# Fitting a nanobody to an Rrf2 family protein

An aspartate sits on a helix of this target, an Rrf2 family protein from Eubacteriales, with a tyrosine on one side and a phenylalanine in the loop nearby. Together they offer a binder charge, hydrogen bonds and oily surface within a small patch. Every structure and outcome described here is a computational prediction, not a measurement.

The target: MLFTKESDYAIRVIRALQDGGKKTIKELCELEQIPSAFGYKILQKMNKSGLIEIRRGPKGGYQLAKDIGEFTLYDVVTAIEPDFAVMECVHHSCIRNESKEGCAVHRELLGIQHSVEKLLKKKTMADILKK

The starting nanobody: QVQLQESGGGLVQAGGSLRLSCAASGYGTNFYAMGWYRQAPGKEREFVAAIERSGFTEYADSVKGRFTISRDNAKNTVYLQMNSLKPEDTAVYYCAAARFSAGGFDYWGQGTQVTVSS

A model of the two together, with the target as the first chain:
Amino acid sequence: MLFTKESDYAIRVIRALQDGGKKTIKELCELEQIPSAFGYKILQKMNKSGLIEIRRGPKGGYQLAKDIGEFTLYDVVTAIEPDFAVMECVHHSCIRNESKEGCAVHRELLGIQHSVEKLLKKKTMADILKK
Amino acid sequence: QVQLQESGGGLVQAGGSLRLSCAASGYGTNFYAMGWYRQAPGKEREFVAAIERSGFTEYADSVKGRFTISRDNAKNTVYLQMNSLKPEDTAVYYCAAARFSAGGFDYWGQGTQVTVSS
């Protein structure tokens, strides 16, 4: 699969927060069956990317920073995996692949990467999560 | 809490060059795209150029070949190199940023004046 467990957990957090309410990390992990060991790490990455925000205080928790119509799967995946790639070498220069055959393969993998990114951008999270 | 700060505007003679900069500061500043719009007196704001985090660029037809957009992701800064300036390039230039791949440009700077004299 192109996606990690962490990316799956981030999508689940978006799903749990789509009603616009605040939820604590405990509520999110229970509702979406996210292992507690991953909860803080996932929420920290999502907050740093601007997908969610932290509300402080006794009634605090996490909520969406943007409407789910304003971002896509691409935005969620890259918040968790900023170096998202179909293969590890996609983000590296052709210097490692100095042969003509190696540059040709690298070029094909870049084309595939672009196609995958295009598909991930095709629908907003609102489009995906609607019934 | 997100701020876009333009710089580099000014007065220049036709045929001259200017380099605009826009630094983004604040929460979550690794934007999906950054770009430039401009508005001349009495006209509607128009698109000039944009660059995605990946490096993909887009230009308005009126500036292709003369303007070059670039970005420094580490500094959250976008640049517009404007060469071969014409009096019709006179406008207030606005920096714009899109946080995500949907929703369009949702952050705007205050603008910087570019004036091209003949």
């Amino acid at each position: 699969m192109l996606f990690t467990k962490e990316s799956d957990y981030a999508i689940r957090v978006i799903r749990a927060l789509q009603d616009g309410g605040k939820k604590t990390i405990k509520e999110l992990c229970e509702l979406e069956q996210i292992p507690s060991a991953f909860g803080y790490k996932i929420l920290q990455k999502m907050n740093k990317s601007g997908l969610i925000e932290i509300r402080r205080g006794p009634k605090g928790g996490y909520q969406l920073a943007k409407d789910i119509g304003e971002f896509t799967l691409y935005d969620v995946v890259t918040a968790i995996e900023p170096d998202f790639a179909v293969m590890e070498c996609v983000h590296h220069s052709c210097i490692r692949n100095e042969s003509k055959e190696g540059c040709a393969v690298h070029r094909e993998l870049l084309g595939i990467q672009h196609s995958v990114e295009k598909l991930l951008k095709k629908k907003t999270m609102a489009d995906i999560l609607k019934k | 809490q997100v701020q876009l700060q333009e710089s580099g505007g000014g007065l220049v003679q036709a045929g001259g060059s200017l380099r605009l900069s826009c630094a983004a500061s604040g929460y979550g500043t690794n934007f999906y795209a950054m770009g430039w719009y401009r508005q001349a007196p009495g006209k509607e704001r128009e698109f000039v150029a944009a660059i995605e985090r990946s490096g993909f660029t887009e230009y308005a037809d009126s500036v292709k070949g003369r303007f070059t957009i670039s970005r420094d992701n580490a500094k959250n800064t976008v640049y517009l190199q404007m060469n071969s300036l014409k009096p019709e390039d006179t406008a207030v230039y606005y920096c714009a940023a899109a946080r995500f791949s949907a929703g369009g440009f949702d952050y705007w700077g205050q603008g910087t004046q570019v004036t091209v004299s003949s």

Residues are numbered sequentially along each chain, not by an antibody scheme. In the starting model, the binder's CDR3 loop lies against the target's F71 and D75, CDR1 reaches N47, Y74 and K121, and CDR2 forms a salt bridge with K121. Mutations are always in the binder, and each variant is compared with the best design so far, called the reference.

## F100->L

Can leucine stand in for an aromatic ring? F100, in CDR3, packs against the target's G50, L51, K66, F71 and D75.

The variant ranks far lower, and no reliable pose emerges. Leucine is hydrophobic too, but probably lacks the size and flat face to cover this patch.

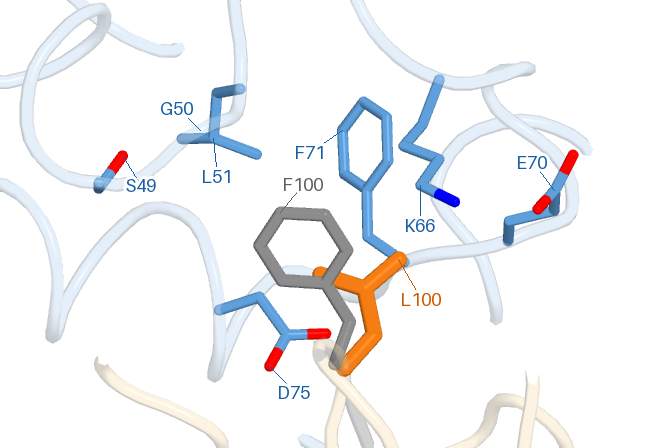
F100->L overlaid on the reference pose near the target's L51, K66 and F71, with the old side chain gray, the new one orange and target residues blue. Only one of the repeated predictions is pictured each time, with dashes for its possible hydrogen bonds; the text counts only contacts that most of the models share.

## R99->L

What happens when the neighboring arginine becomes leucine? R99, in CDR3, only grazes the target's S49 and G50.

This ranks far lower, with no dependable placement on the target. Such light contact does not explain the drop, though arginine may support the loop's shape.

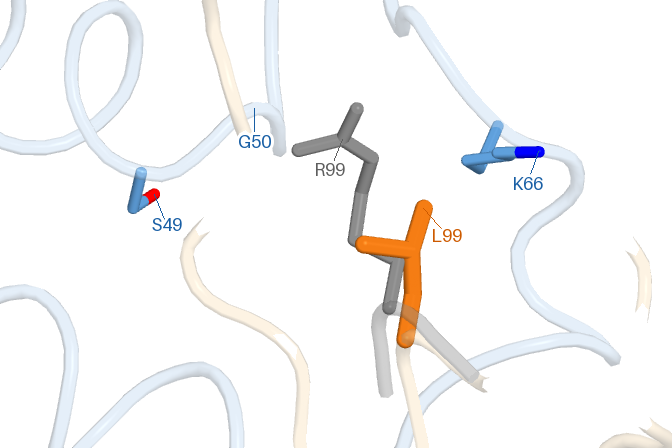
R99->L overlaid on the reference pose, with the target's S49, G50 and K66.

## F56->H

Does a more polar ring suit CDR2? F56 has no consistent contact with the target.

Histidine ranks far lower and leaves the binding pose uncertain. The contacts offer no explanation.

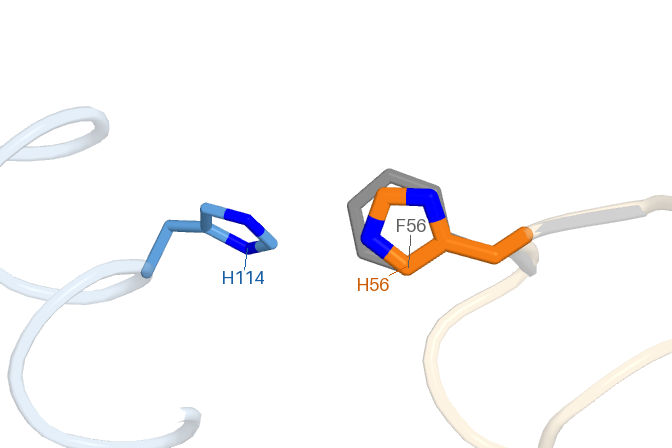
F56->H overlaid on the reference pose, with the target's H114.

## Y107->W

How does a larger ring fare at the end of CDR3? Y107 brushes the target's K66.

The variant ranks lower, without a trustworthy pose. Tryptophan's bulk might disturb the base of the loop, but that is a guess.

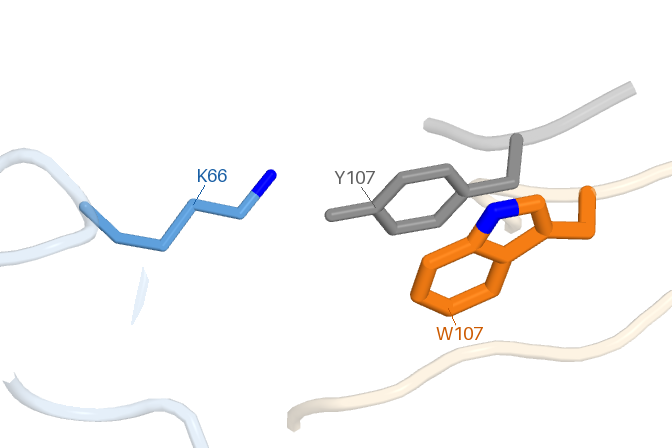
Y107->W beside the target's K66.

## S101->Q

Can a longer polar side chain do serine's job? S101, in CDR3, hydrogen bonds to the target's T72 and D75, and its backbone also bonds to D75.

Glutamine ranks far lower, and the model cannot settle on a pose. Serine's hydroxyl sits close to the backbone, so both can engage the same aspartate. A longer side chain likely overshoots.

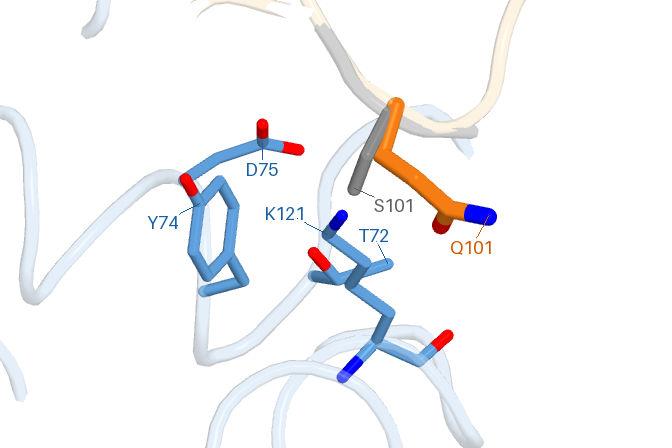
S101->Q among the target's T72, Y74, D75 and K121.

## F100->I and S101->L

What if both positions turn aliphatic? F100 covers the patch around the target's L51 and F71, while S101 bonds to T72 and D75.

The pair ranks far lower, with no convincing complex. Losing either the ring or the hydroxyl could be responsible.

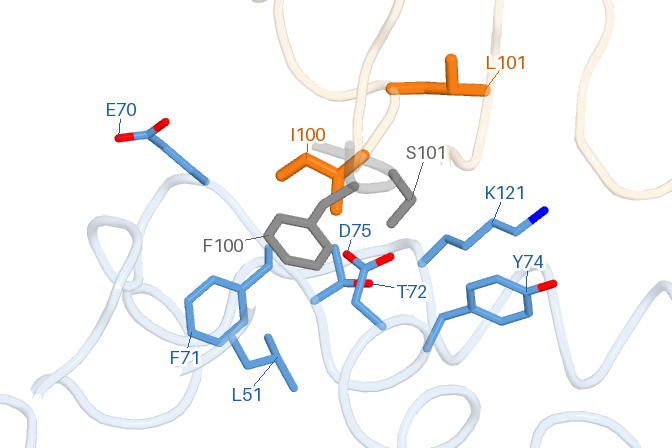
F100->I and S101->L overlaid on the reference pose near the target's L51, F71, T72 and D75.

## Y32->N

Will a small amide serve in place of tyrosine? Y32, in CDR1, rests against the target's Y74 and K121 and hydrogen bonds to that lysine.

The result ranks far lower, its pose unresolved. Asparagine can form hydrogen bonds, but presumably lacks the reach and packing surface of the ring.

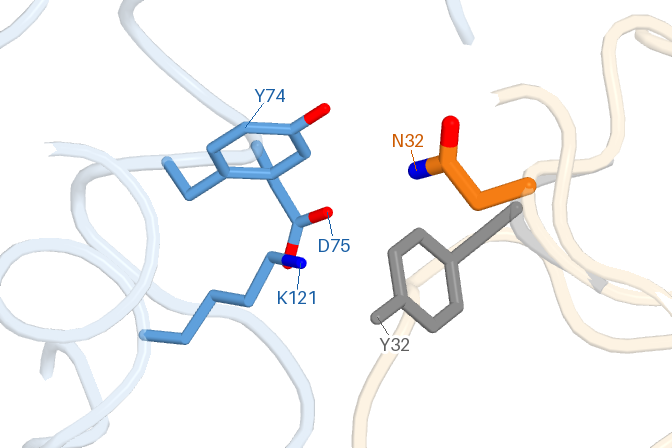
Y32->N overlaid on the reference pose, with the target's Y74, D75 and K121.

## F100->Q

Would a polar residue suit position 100? The patch under F100 includes the target's charged K66 and D75 as well as L51 and F71.

Glutamine ranks far lower and yields no reliable pose. Taken with leucine and isoleucine, this suggests that the patch favors a broad aromatic face.

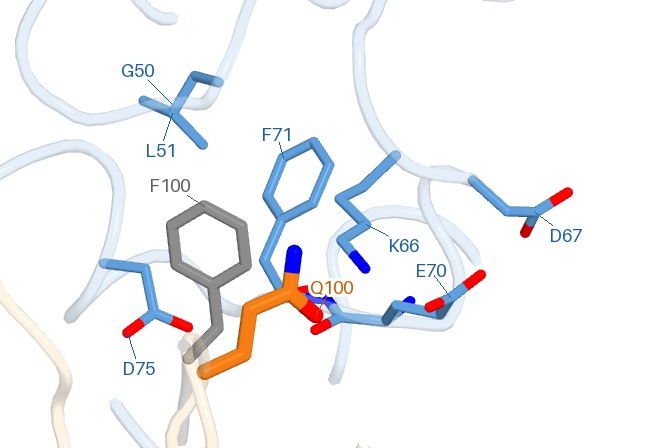
F100->Q overlaid on the reference pose near the target's L51, K66, F71 and D75.

## F56->H and A102->T

What does histidine in CDR2 do alongside threonine in CDR3? F56 has no stable target contact, and A102 lightly touches the target's G69 through T72, D75 and T124.

This variant ranks higher, and both mutations enter the reference. T102 hydrogen bonds to the backbone of the target's E70 and packs against E70 and F71, while H56 just brushes H114.

CDR1 rearranges too. The binder's T29 and N30 form backbone-to-backbone hydrogen bonds with the target's K48, and N30 bonds to S49. The binder's Y27 loses its bond to N47, and D106 its salt bridge to K66.

Since F56->H alone ranks far lower, threonine is the likely source of the gain, offering both a hydroxyl and a methyl to the target's loop. It is not tested alone, however.

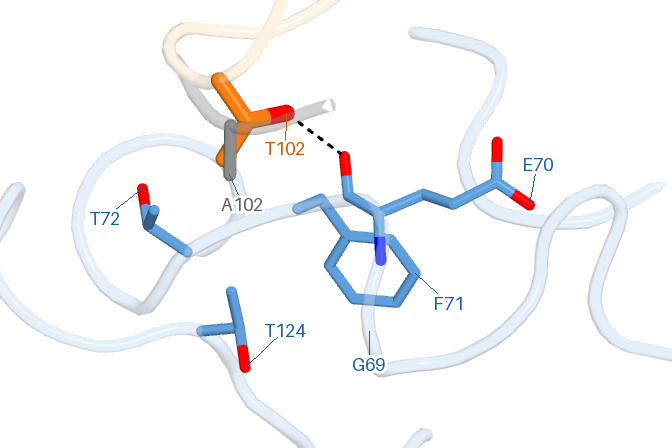
A102->T beside the target's E70, F71 and T72.

## N30->G and R53->Y

How do glycine in CDR1 and tyrosine in CDR2 fare together? N30 lies against the target's K48 and S49, bonding to both. The binder's R53 now packs on the target's T78 and hydrogen bonds to its side chain and to the backbone of D75 and T78.

The combination ranks far lower, with no credible pose. Glycine may loosen CDR1, and tyrosine cannot reproduce arginine's fan of hydrogen bond donors. Their effects cannot be separated here.

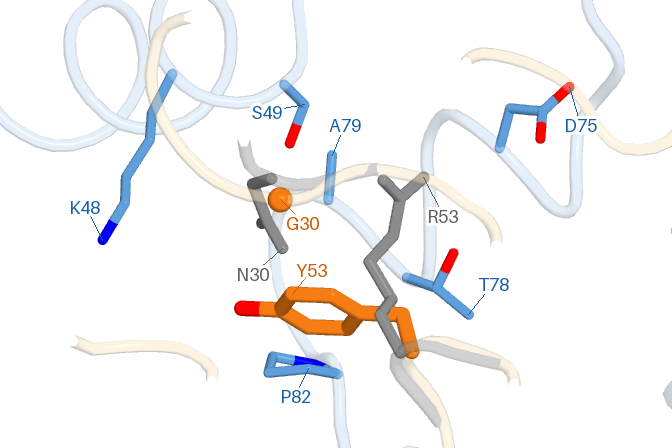
N30->G and R53->Y overlaid on the reference pose near the target's K48, S49, D75 and T78.

## Y27->F

What does one hydroxyl contribute? Y27, in CDR1, now packs against the target's G50 and E53 and hydrogen bonds to the backbone of its I52.

Without the hydroxyl, the design ranks far lower and its placement is uncertain. Phenylalanine keeps the ring, so the polar tip probably helps locate CDR1.

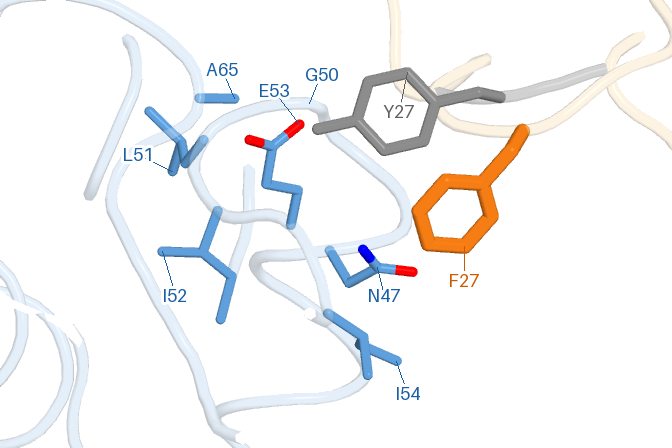
Y27->F overlaid on the reference pose near the target's G50, I52 and E53.

## G28->Q

Is there room for a side chain at position 28? G28, in CDR1, skims the target's N47 through G50.

Glutamine ranks higher and is carried forward. Q28 packs on the target's G50 and hydrogen bonds to E53 and the backbone of N47. The binder's Y27 shifts from G50 and I52 back to N47, and its R53 loses the bond to T78's backbone. The long amide appears to reach polar groups that glycine leaves unused.

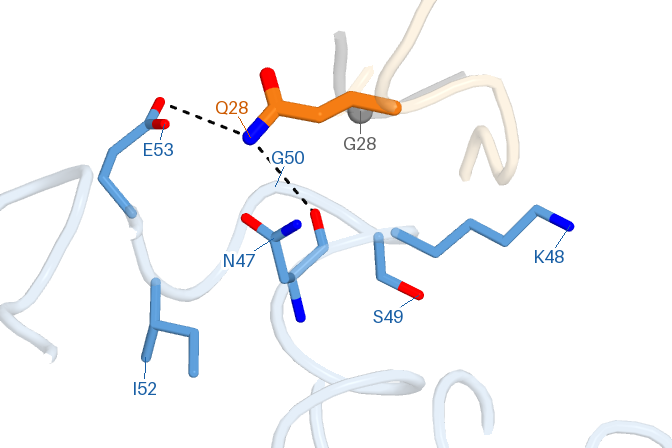
G28->Q near the target's N47, G50, I52 and E53.

## G104->P

What does stiffening CDR3 do? G104 makes no lasting contact with the target.

The proline variant ranks lower. P104 also stays clear of the target, and the binder's S101 gains packing against K121. However, the binder's Q28 loses its bond to the target's E53, and the binder's E52 and S54 lose theirs to Y74. Proline's restricted backbone may reshape the loop and shift the whole fit.

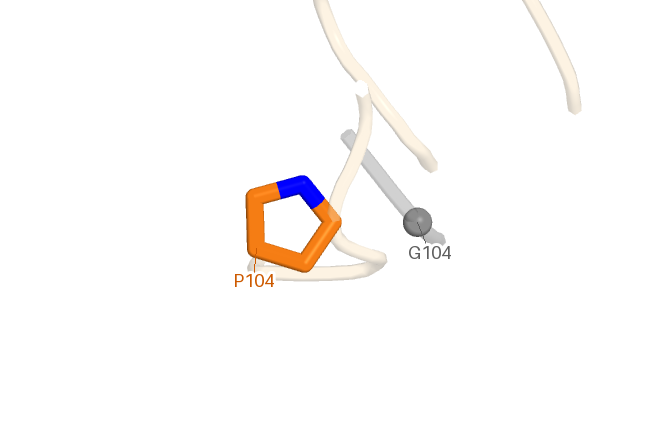
G104->P, with no target residue close enough to draw.

## D106->A

Does CDR3's aspartate matter? D106, initially paired with the target's K66, has no regular target contact in the current reference.

Alanine ranks higher and joins the reference. A106 makes no steady contact either, and the binder loses N30's bond to the target's S49 and T102's packing on F71, so the contacts do not explain the gain. Removing a negative charge that starts out near the target's E70 may help.

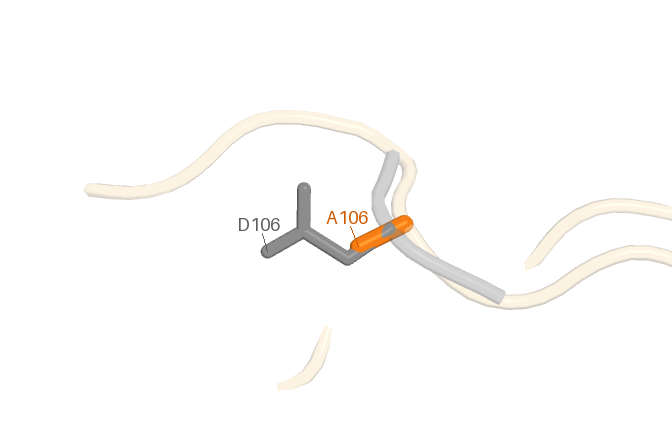
D106->A, with no target residue close enough to draw.

## R53->F and S101->V

Can hydrophobic residues replace the polar ones around the target's D75? The binder's R53 packs against T78 and A79 and bonds to T78 and the main chain around D75. Its S101 bonds to T72 and D75.

This pair ranks far lower, and no clear pose is found. Neither new side chain can hydrogen bond, a plausible cause, though the blame cannot be divided.

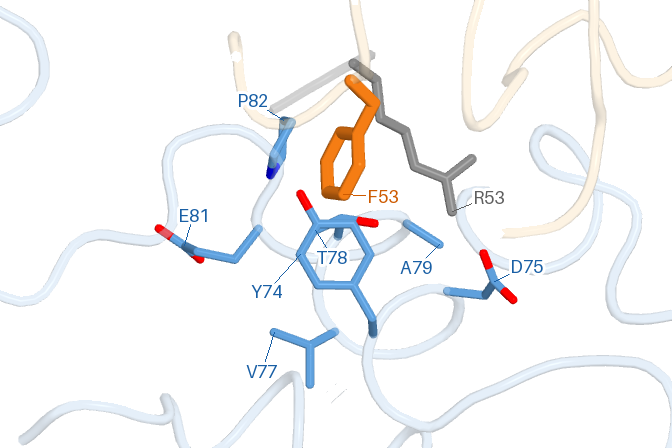
R53->F overlaid on the reference pose near the target's D75, T78, A79 and P82.

## Y32->K

How does lysine fare at position 32? Y32 still packs against the target's Y74 and K121 and bonds to the latter, with D75 nearby.

The variant ranks far lower and lacks a dependable pose. Like asparagine, lysine gives up the ring, the likeliest shared cause. Its charge may also repel the target's K121.

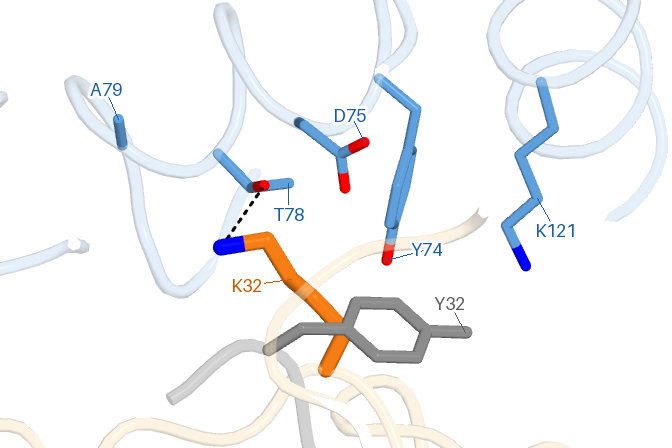
Y32->K near the target's Y74, D75 and K121.

## R53->Q

Can a neutral amide take over from arginine? The binder's R53 lies along the target's T78 and A79, bonding to T78 and the main chain around D75.

Glutamine ranks far lower. Q53 packs on the target's P82 and keeps none of those bonds. The binder's E52 and S54 also lose their bonds to Y74, and Y27 its bond to the target's E53. Arginine's length and positive charge seem suited to the carbonyls near the end of this helix, consistent with the tyrosine and phenylalanine variants.

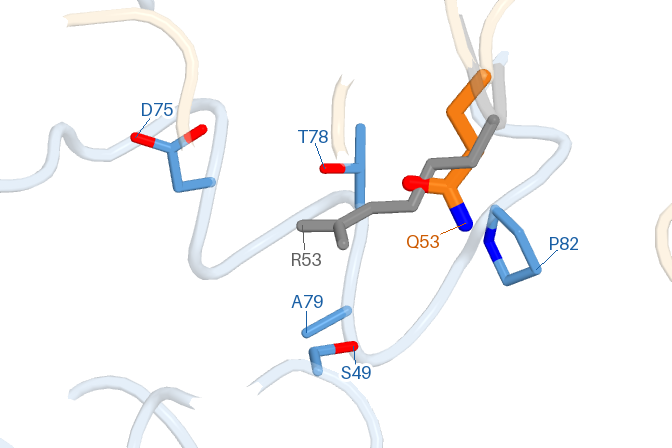
R53->Q near the target's D75, T78, A79 and P82.

## What the target wants

The best design carries G28->Q, F56->H, A102->T and D106->A. It ranks far higher than the start, and its predicted interface is moderately confident.

Its sequence: QVQLQESGGGLVQAGGSLRLSCAASGYQTNFYAMGWYRQAPGKEREFVAAIERSGHTEYADSVKGRFTISRDNAKNTVYLQMNSLKPEDTAVYYCAAARFSTGGFAYWGQGTQVTVSS

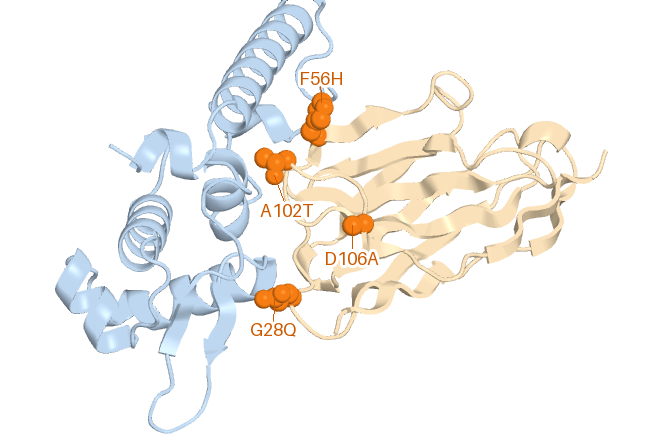
The final complex, with the target pale blue, the binder pale orange and side chains that differ from the start as orange spheres.

In CDR3, the predictions favor an aromatic F100 over the target's L51 and F71, a small hydroxyl at S101 for T72 and D75, and T102 for the backbone of E70. They also favor keeping R99, which ends up bonded to the backbone of the target's S49, and alanine over aspartate at 106.

In CDR1, they favor tyrosine at 27, with its hydroxyl for the target's N47 and E53, and at 32, with its ring against Y74 and K121. Q28 reaches the backbone of the target's N47 and I52, while T29 and N30 pair with that of K48.

In CDR2, they favor arginine at 53 for the helix around the target's T78. The binder's E52 and S54, never mutated, bond to Y74, and E52 forms the salt bridge with K121.

The modelled site tolerates little substitution at its established contacts. The predictions argue against removing the rings at binder positions 32 and 100, stripping the hydroxyl from 27, replacing R53, enlarging 101 or 107, or placing proline at 104. The gains come instead at positions that previously touch the target lightly or not at all.